The Actinomycetes Rid family hydrolase presents a chemically mixed site. A helical stretch sets hydrophobic and aromatic side chains beside charged ones, while nearby loops offer an aspartate, a methionine and exposed backbone. A binder has to cover the nonpolar surface while accommodating polar groups that would otherwise bond with water.

Target sequence: MTSTEILTPESTTTRIFRDEYKYAMARRIGDLIILSGQTGHNADMSLSPEVGVQVNIAFDNIGAVLTAAEVGWDDVDLIRSYHVVPAGENTIPEESFNAVHELLSEKMPNHLPAWSAIGVAGLGAPGMLIEVEVVAHA

Starting nanobody (VHH): QVQLQESGGGLVQAGGSLRLSCAASGSVSSLKGMGWYRQAPGKQRELVAVIINGNPYYADSVKGRFTISRDNAKNTVYLQMDSLRPEDTAVYYCNAFEGPFFGVQYWGQGTQVTVSS

Folding the sequences together gives this model.
């Protein structure tokens, strides 16, 4: 069984992620395609303070990686969404959950992936409100 | 907080050179990287060059022509721009960031670089 890196179109930021942060956008092992968590960052690494905007961008970024892997949204088997929960609260904010739920319905109207929505205290950088992990099959 | 002050922009003929400078002040010990972006009229802002932990990275369009360097003692980043072309015309922005993944970002006011044919 071989494992290979899925290469998205090369950019300065993808070179930085590989060289400085030591990770790939996705890997393929057999028929499985495993994406690194995708975030609400724009290509210039700017980040909106609005969770709805971050969720839309995260899903756009997922779509770009799926395309580079030559698969589509109907090939997605597993989704884990990580939602920042404000201090003193213990449930995922409704706006954050609804934004993800609506996009799942939009992208996969006839396909049901396995989905876990998880509340977290924080993510990899200040201002991140959402990160989405995806596994697909070829 | 971090403040960024840019200098060195201007008008230059194609084939010429310019050197941009950006001095960082304030809580500079938290910075993980510094660099330069540019924005031409009607285009999205794009990364030109960045230094992260002493390692330079360049956009393909400027590689071999531009050189980024940082003077840690002065908390100043420089962009040496050689072999300038009209398509390099843009507002150049100094950028600095804390933490991983371009965390908290700081931006300069921008300096105009105009390359005449």

All structures and binding changes here come from computational prediction, and none is measured in the laboratory. Numbering is sequential along each chain and follows no antibody scheme. Residues belong to the binder unless marked as the target's. Each step edits the parent sequence, the best design up to that point.

## Step 1: Positions 57 and 105

Y57->W changes a CDR2 tyrosine that lies against target I16, D19 and E20 and hydrogen-bonds to the last. Q105->E changes a CDR3 glutamine bonded to the target's M45 backbone. The calculation strongly disfavors the pair. It yields no reliable binding geometry, so contacts cannot explain the loss or assign it to either edit.

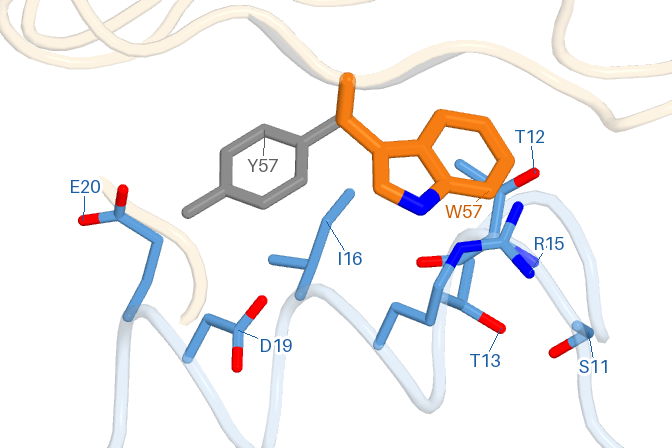
Y57->W, overlaid on the parent's pose near target I16, D19 and E20, with the old side chain gray, the new one orange and target residues blue. The close-ups each come from a single predicted structure, whose polar contacts are dashed; the text follows the consensus of the predictions, so the two can differ.

## Step 2: Positions 53 and 101

N53->G removes a CDR2 side chain that grazes target E20. F101->Y adds a hydroxyl to a CDR3 ring resting on target F17, Y21 and Y23. Computed binding is essentially unchanged, and neither edit is kept. G53 has no stable contact, while Y101 retains a backbone hydrogen bond to target Y21 and trades target F17 for G124.

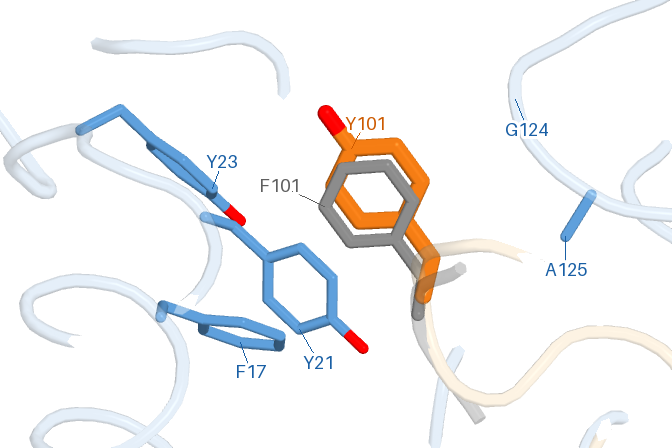
F101->Y beside target F17, Y21, Y23 and G124.

## Step 3: Position 100

P100->R replaces a CDR3 proline that sits against target Y21. The variant comes out ahead in the prediction and becomes the parent sequence. R100 keeps that contact and adds a hydrogen bond to the target's G124 backbone. The bond need not be the cause, since removing proline's ring constraint may itself let the loop settle better.

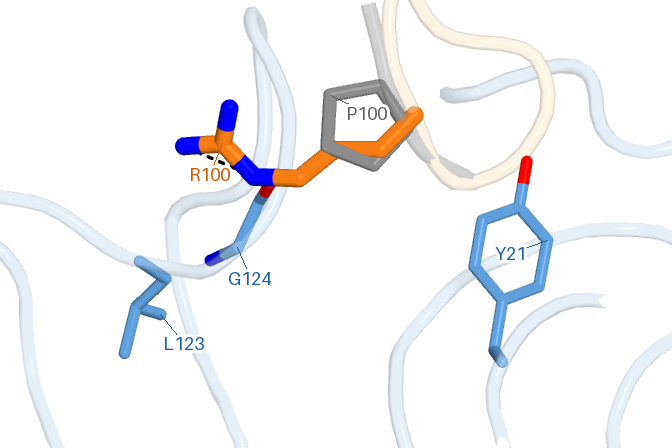
P100->R near target Y21, L123 and G124.

## Step 4: Positions 50 and 58

In CDR2, V50->I enlarges a residue that brushes target I16, and Y58->R replaces one whose backbone bonds to target T12. Computed binding goes up, and both edits are carried forward. I50 remains a marginal contact, and the R58 backbone bonds to target R15. Elsewhere, Q105 gains a bond to the target's S46 backbone, W107 meets target D44, and F101 leaves target F17. A small shift of the whole interface may be responsible, and neither edit can be credited alone.

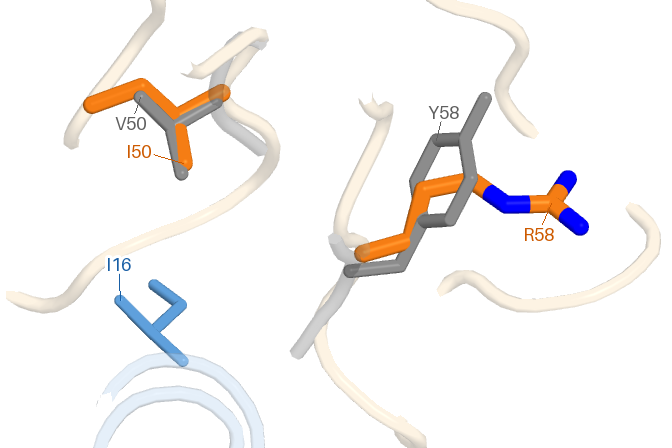
Y58->R and V50->I with target I16.

## Step 5: Positions 58 and 100

R58->Y and R100->P restore two starting residues. In the parent, R58 bonds through its backbone to target R15, and R100 bonds to the target's G124 backbone. The reversal comes out behind in the prediction, so both arginines stay. Y58 preserves its bond, but P100 only skims the target, and Q105 exchanges bonds to target D44 and S46 for one to M45. This fits a less suitable CDR3 shape with proline, although position 58 may contribute.

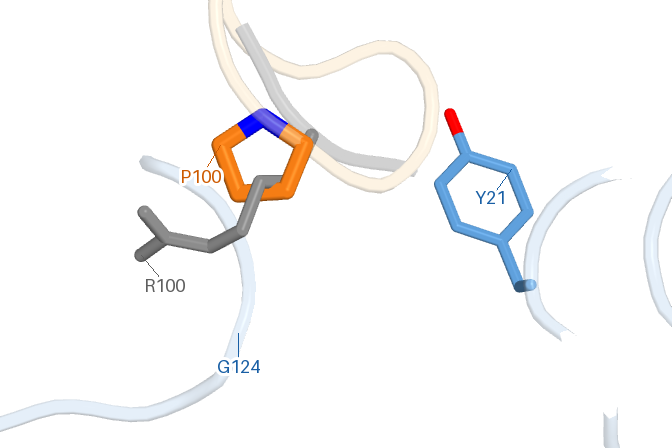
R100->P beside target Y21 and G124.

## Step 6: Positions 97 and 102

F97->S and F102->L remove two CDR3 rings, the first just reaching target Y21 and the second lying on target I16 and M45. Computed binding goes down sharply. S97 makes no lasting contact, and L102 leaves target I16 to sit among F17, H41, M45 and A125. F101 also loses its backbone bond to target Y21. Leucine may be too small to span the same surface, but the two edits are confounded.

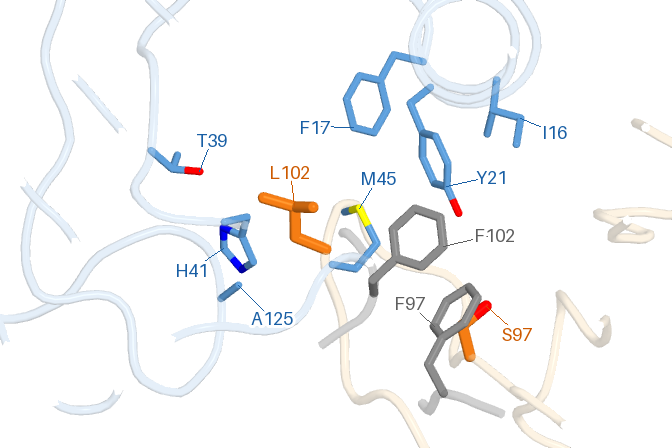
F102->L and F97->S among target I16, F17, Y21, H41 and M45.

## Step 7: Position 101

F101->E puts an acid in place of the ring that contacts target Y21, Y23 and G124. The edit is disfavored by the calculation. E101 keeps the backbone bond to target Y21, touches target F17, Y21 and Y23, and even hydrogen-bonds to the last. That bond probably does not repay the cost of stripping water from a carboxylate among aromatic rings.

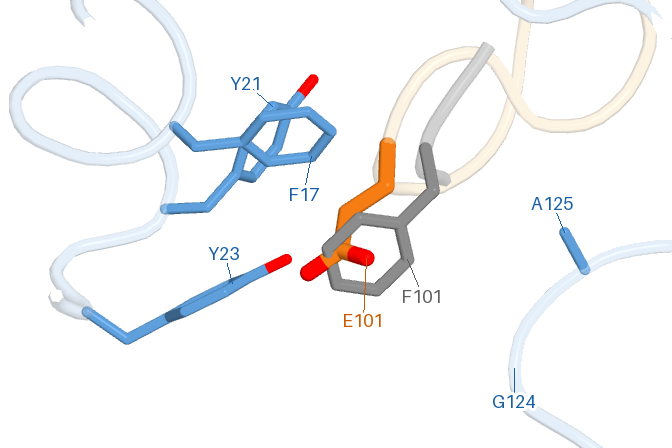
F101->E with target F17, Y21 and Y23.

## Step 8: Positions 57 and 103

Y57->F removes the hydroxyl from the tyrosine bonded to target E20. G103->R adds a long side chain where CDR3 lightly touches target A125 and P126. This variant falls far behind in the prediction. F57 keeps its packing, but both it and N53 now lack bonds to target E20. R103 lies on target A125 and P126 and takes over the G124 backbone bond from R100. Either lost polar contacts or a disturbed CDR3 could account for the drop.

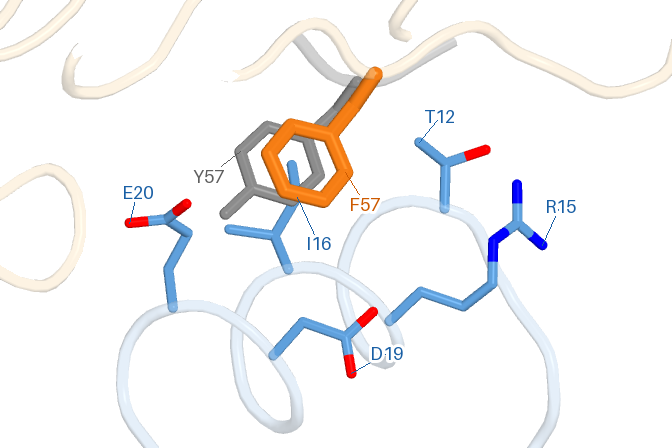
Y57->F near target I16, D19 and E20.

## Step 9: Positions 100 and 102

R100->F replaces the arginine bonded to the target's G124 backbone, and F102->N puts a small amide where a ring covers target I16 and M45. The pair is heavily disfavored by the calculation, which cannot place the binder with confidence. Loss of hydrophobic cover at 102 is a plausible cause, though no contacts are available to support it.

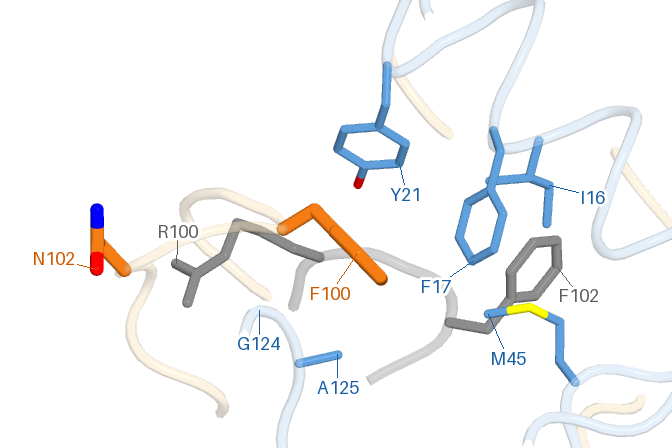
R100->F and F102->N with target I16, Y21, M45 and G124.

## Step 10: Position 100

R100->L swaps the arginine bonded to target G124 for a nonpolar side chain. The prediction puts the two about level, and R100 is retained. L100 makes only glancing contact with target Y21, G124 and A125. Neither the charge nor the hydrogen bond therefore seems essential, which suggests that the gain in step 3 comes mainly from removing proline.

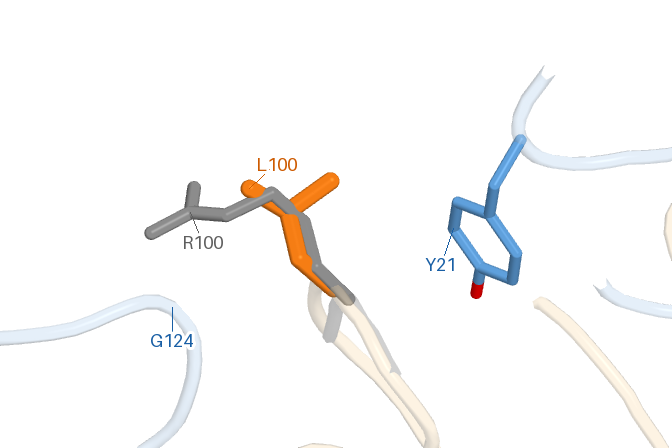
R100->L next to target Y21 and G124.

## Step 11: Position 52

I52->Y introduces an aromatic ring at a CDR2 position that rests on target I16 and E20. The calculation favors the edit, and it joins the parent sequence. Y52 keeps both contacts and extends to target Y21, adding packing and a hydrogen bond. F101 and F102 both pick up target F17, although F101 leaves target G124. Tyrosine likely suits this helix because it covers nonpolar surface and carries a polar tip.

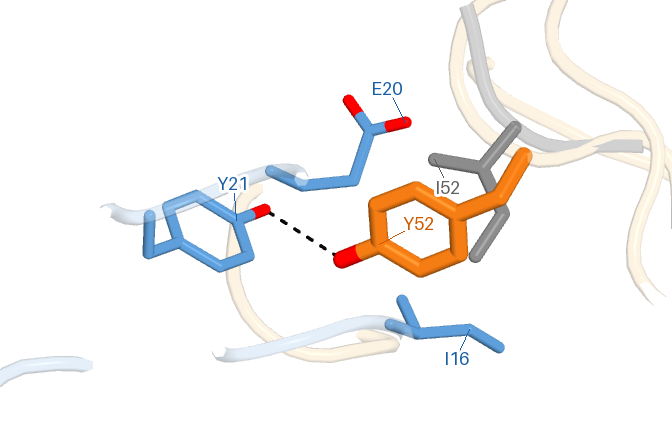
I52->Y against target I16, E20 and Y21.

## Step 12: Position 102

F102->V shrinks the side chain that now touches target I16, F17 and M45. Computed binding drops steeply. V102 reaches only target H41 and M45. Farther away, framework R45 loses its salt bridge to target D44, and Y57 its packing against target D19 and E20. Hydrophobicity alone appears insufficient, and the ring's reach from helix to loop may hold the wider interface in place.

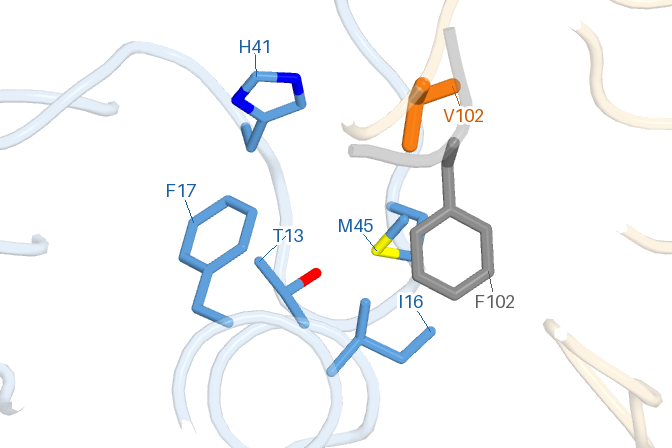
F102->V among target I16, F17, H41 and M45.

## Step 13: Position 57

Y57->W, this time alone, enlarges the ring that covers target I16, D19 and E20 and bonds to that glutamate. It comes out behind in the prediction. W57 lies on target R15, I16 and D19 but loses E20, while Q105 and W107 lose contacts with target S46 and D44, respectively. The indole apparently supplies packing without reproducing the tyrosine's hydrogen bond.

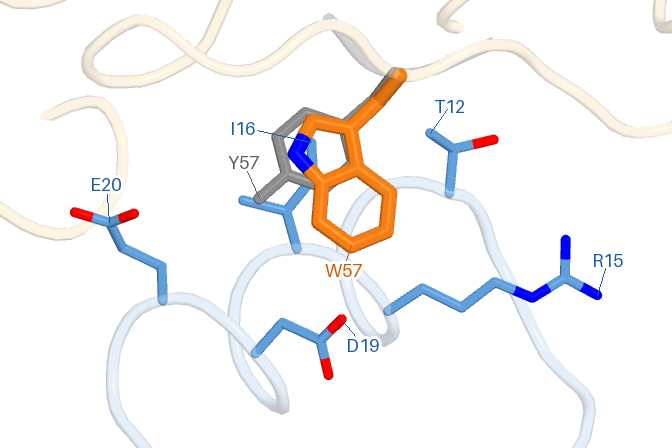
Y57->W alongside target R15, I16, D19 and E20.

## Step 14: Position 57

Y57->K places a positive charge where the tyrosine meets target I16 and the acidic D19 and E20. The calculation disfavors it by a wide margin. K57 touches only target I16 and forms no salt bridge, and the bonds from N53 to target E20 and Q105 to target S46 disappear. A complementary charge on a flexible chain seems a poor substitute for a flat ring.

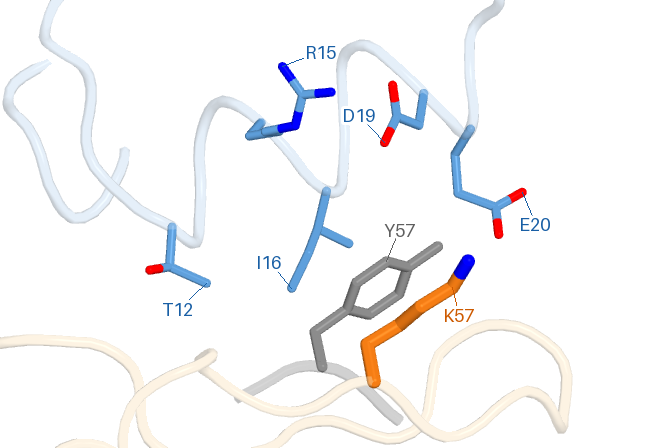
Y57->K with target I16, D19 and E20.

## Step 15: Positions 52 and 105

Y52->E replaces the ring on target I16, E20 and Y21. Q105->I replaces an amide that lies against target M45 and bonds to the backbone of D44 and S46. Computed binding falls a long way, and no dependable pose emerges. Repulsion from target E20 and the loss of backbone bonds are both reasonable explanations, but they cannot be separated.

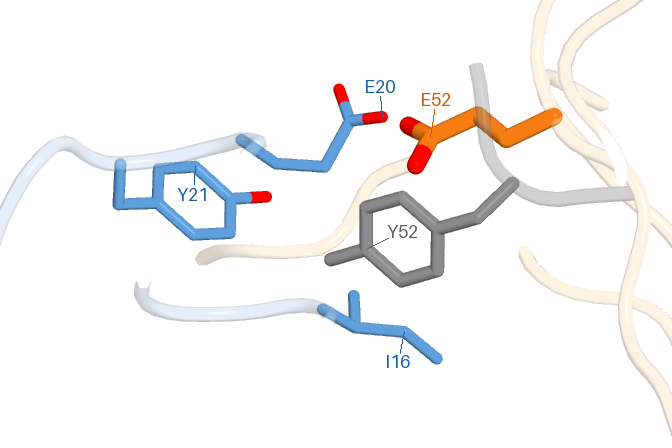
Y52->E, overlaid on the parent's pose, with target I16, E20 and Y21.

## Step 16: Positions 52 and 58

Y52->I and R58->Y revert the tyrosine bonded to target Y21 and the arginine whose backbone bonds to target R15. Computed binding goes down. I52 no longer reaches target Y21, and F102 leaves target F17, whereas the Y58 backbone bonds to target T12 and R15. Together with step 11, this points to position 52 as a likely contributor.

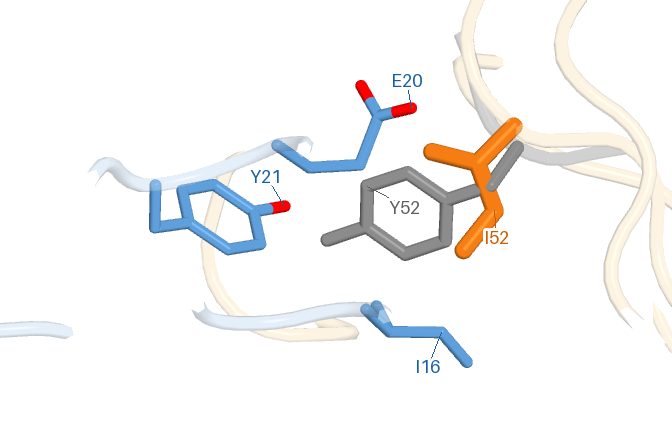
Y52->I beside target I16, E20 and Y21.

## Step 17: Position 52

Y52->R offers a cation in place of the ring contacting target I16, E20 and Y21. The variant ends up far behind in the prediction. Its placement is too uncertain for contacts to explain why. Despite the nearby acid, a charged group may be costly to bury beside target I16 and Y21.

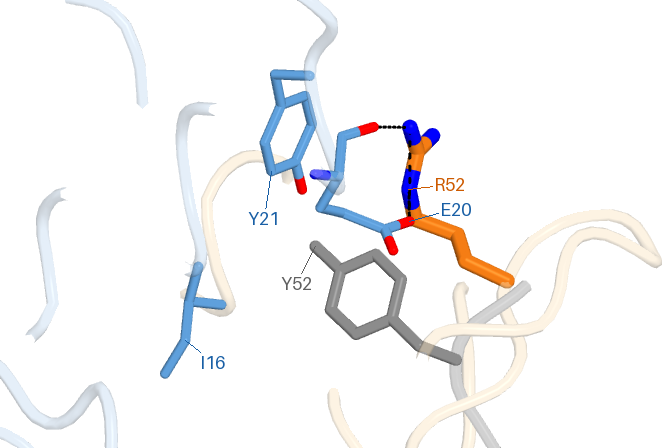
Y52->R with target I16, E20 and Y21.

## Step 18: Position 57

Y57->M substitutes a flexible nonpolar chain for the tyrosine on target I16, D19 and E20. The edit is strongly disfavored by the calculation. M57 contacts target T12 and I16, leaving both acids. N53 loses its bond to target E20, and F102 its contact with target F17. As with lysine, the missing ring and hydroxyl probably unsettle neighboring contacts.

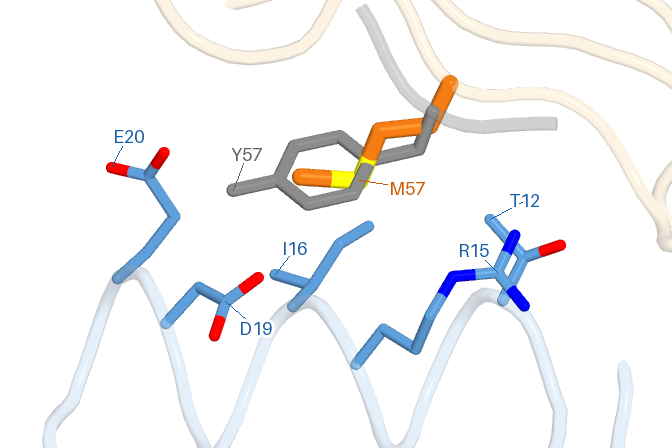
Y57->M near target T12, I16, D19 and E20.

## The resulting design

The best design is the parent sequence from step 11, carrying V50->I, I52->Y, Y58->R and P100->R. It comes out far ahead of the starting nanobody in the prediction, and its interface is modelled with confidence.

Final sequence: QVQLQESGGGLVQAGGSLRLSCAASGSVSSLKGMGWYRQAPGKQRELVAIIYNGNPYRADSVKGRFTISRDNAKNTVYLQMDSLRPEDTAVYYCNAFEGRFFGVQYWGQGTQVTVSS

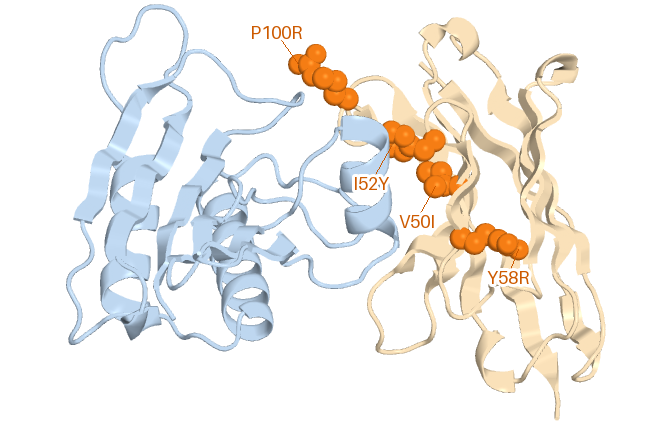
The final complex, with the target pale blue, the binder pale orange and side chains that differ from the start as orange spheres.

## What the predictions favor

Against the target helix, the predictions favor tyrosines at binder positions 52 and 57. Both cover target I16 and E20, with Y52 bonding to target Y21, and Y57 joining N53 and N55 in bonding to target E20. In CDR3, they favor phenylalanine at 102 to span target I16, F17 and M45, and an aromatic ring at 101 against target Y21 and Y23. Position 100 accepts arginine or leucine about equally. I50 and R58 are favored as a pair, with their separate roles unresolved. Q105 and framework Y37, R45 and W107 hold the target loop around D44, although no step tests them individually.

The changes to avoid, by the same calculations, are smaller side chains at 102, proline at 100, and tryptophan or especially a flexible chain at 57. Charged replacements for the rings at 52, 57 and 101 are disfavored in every case tried, even where the target offers an opposite charge nearby.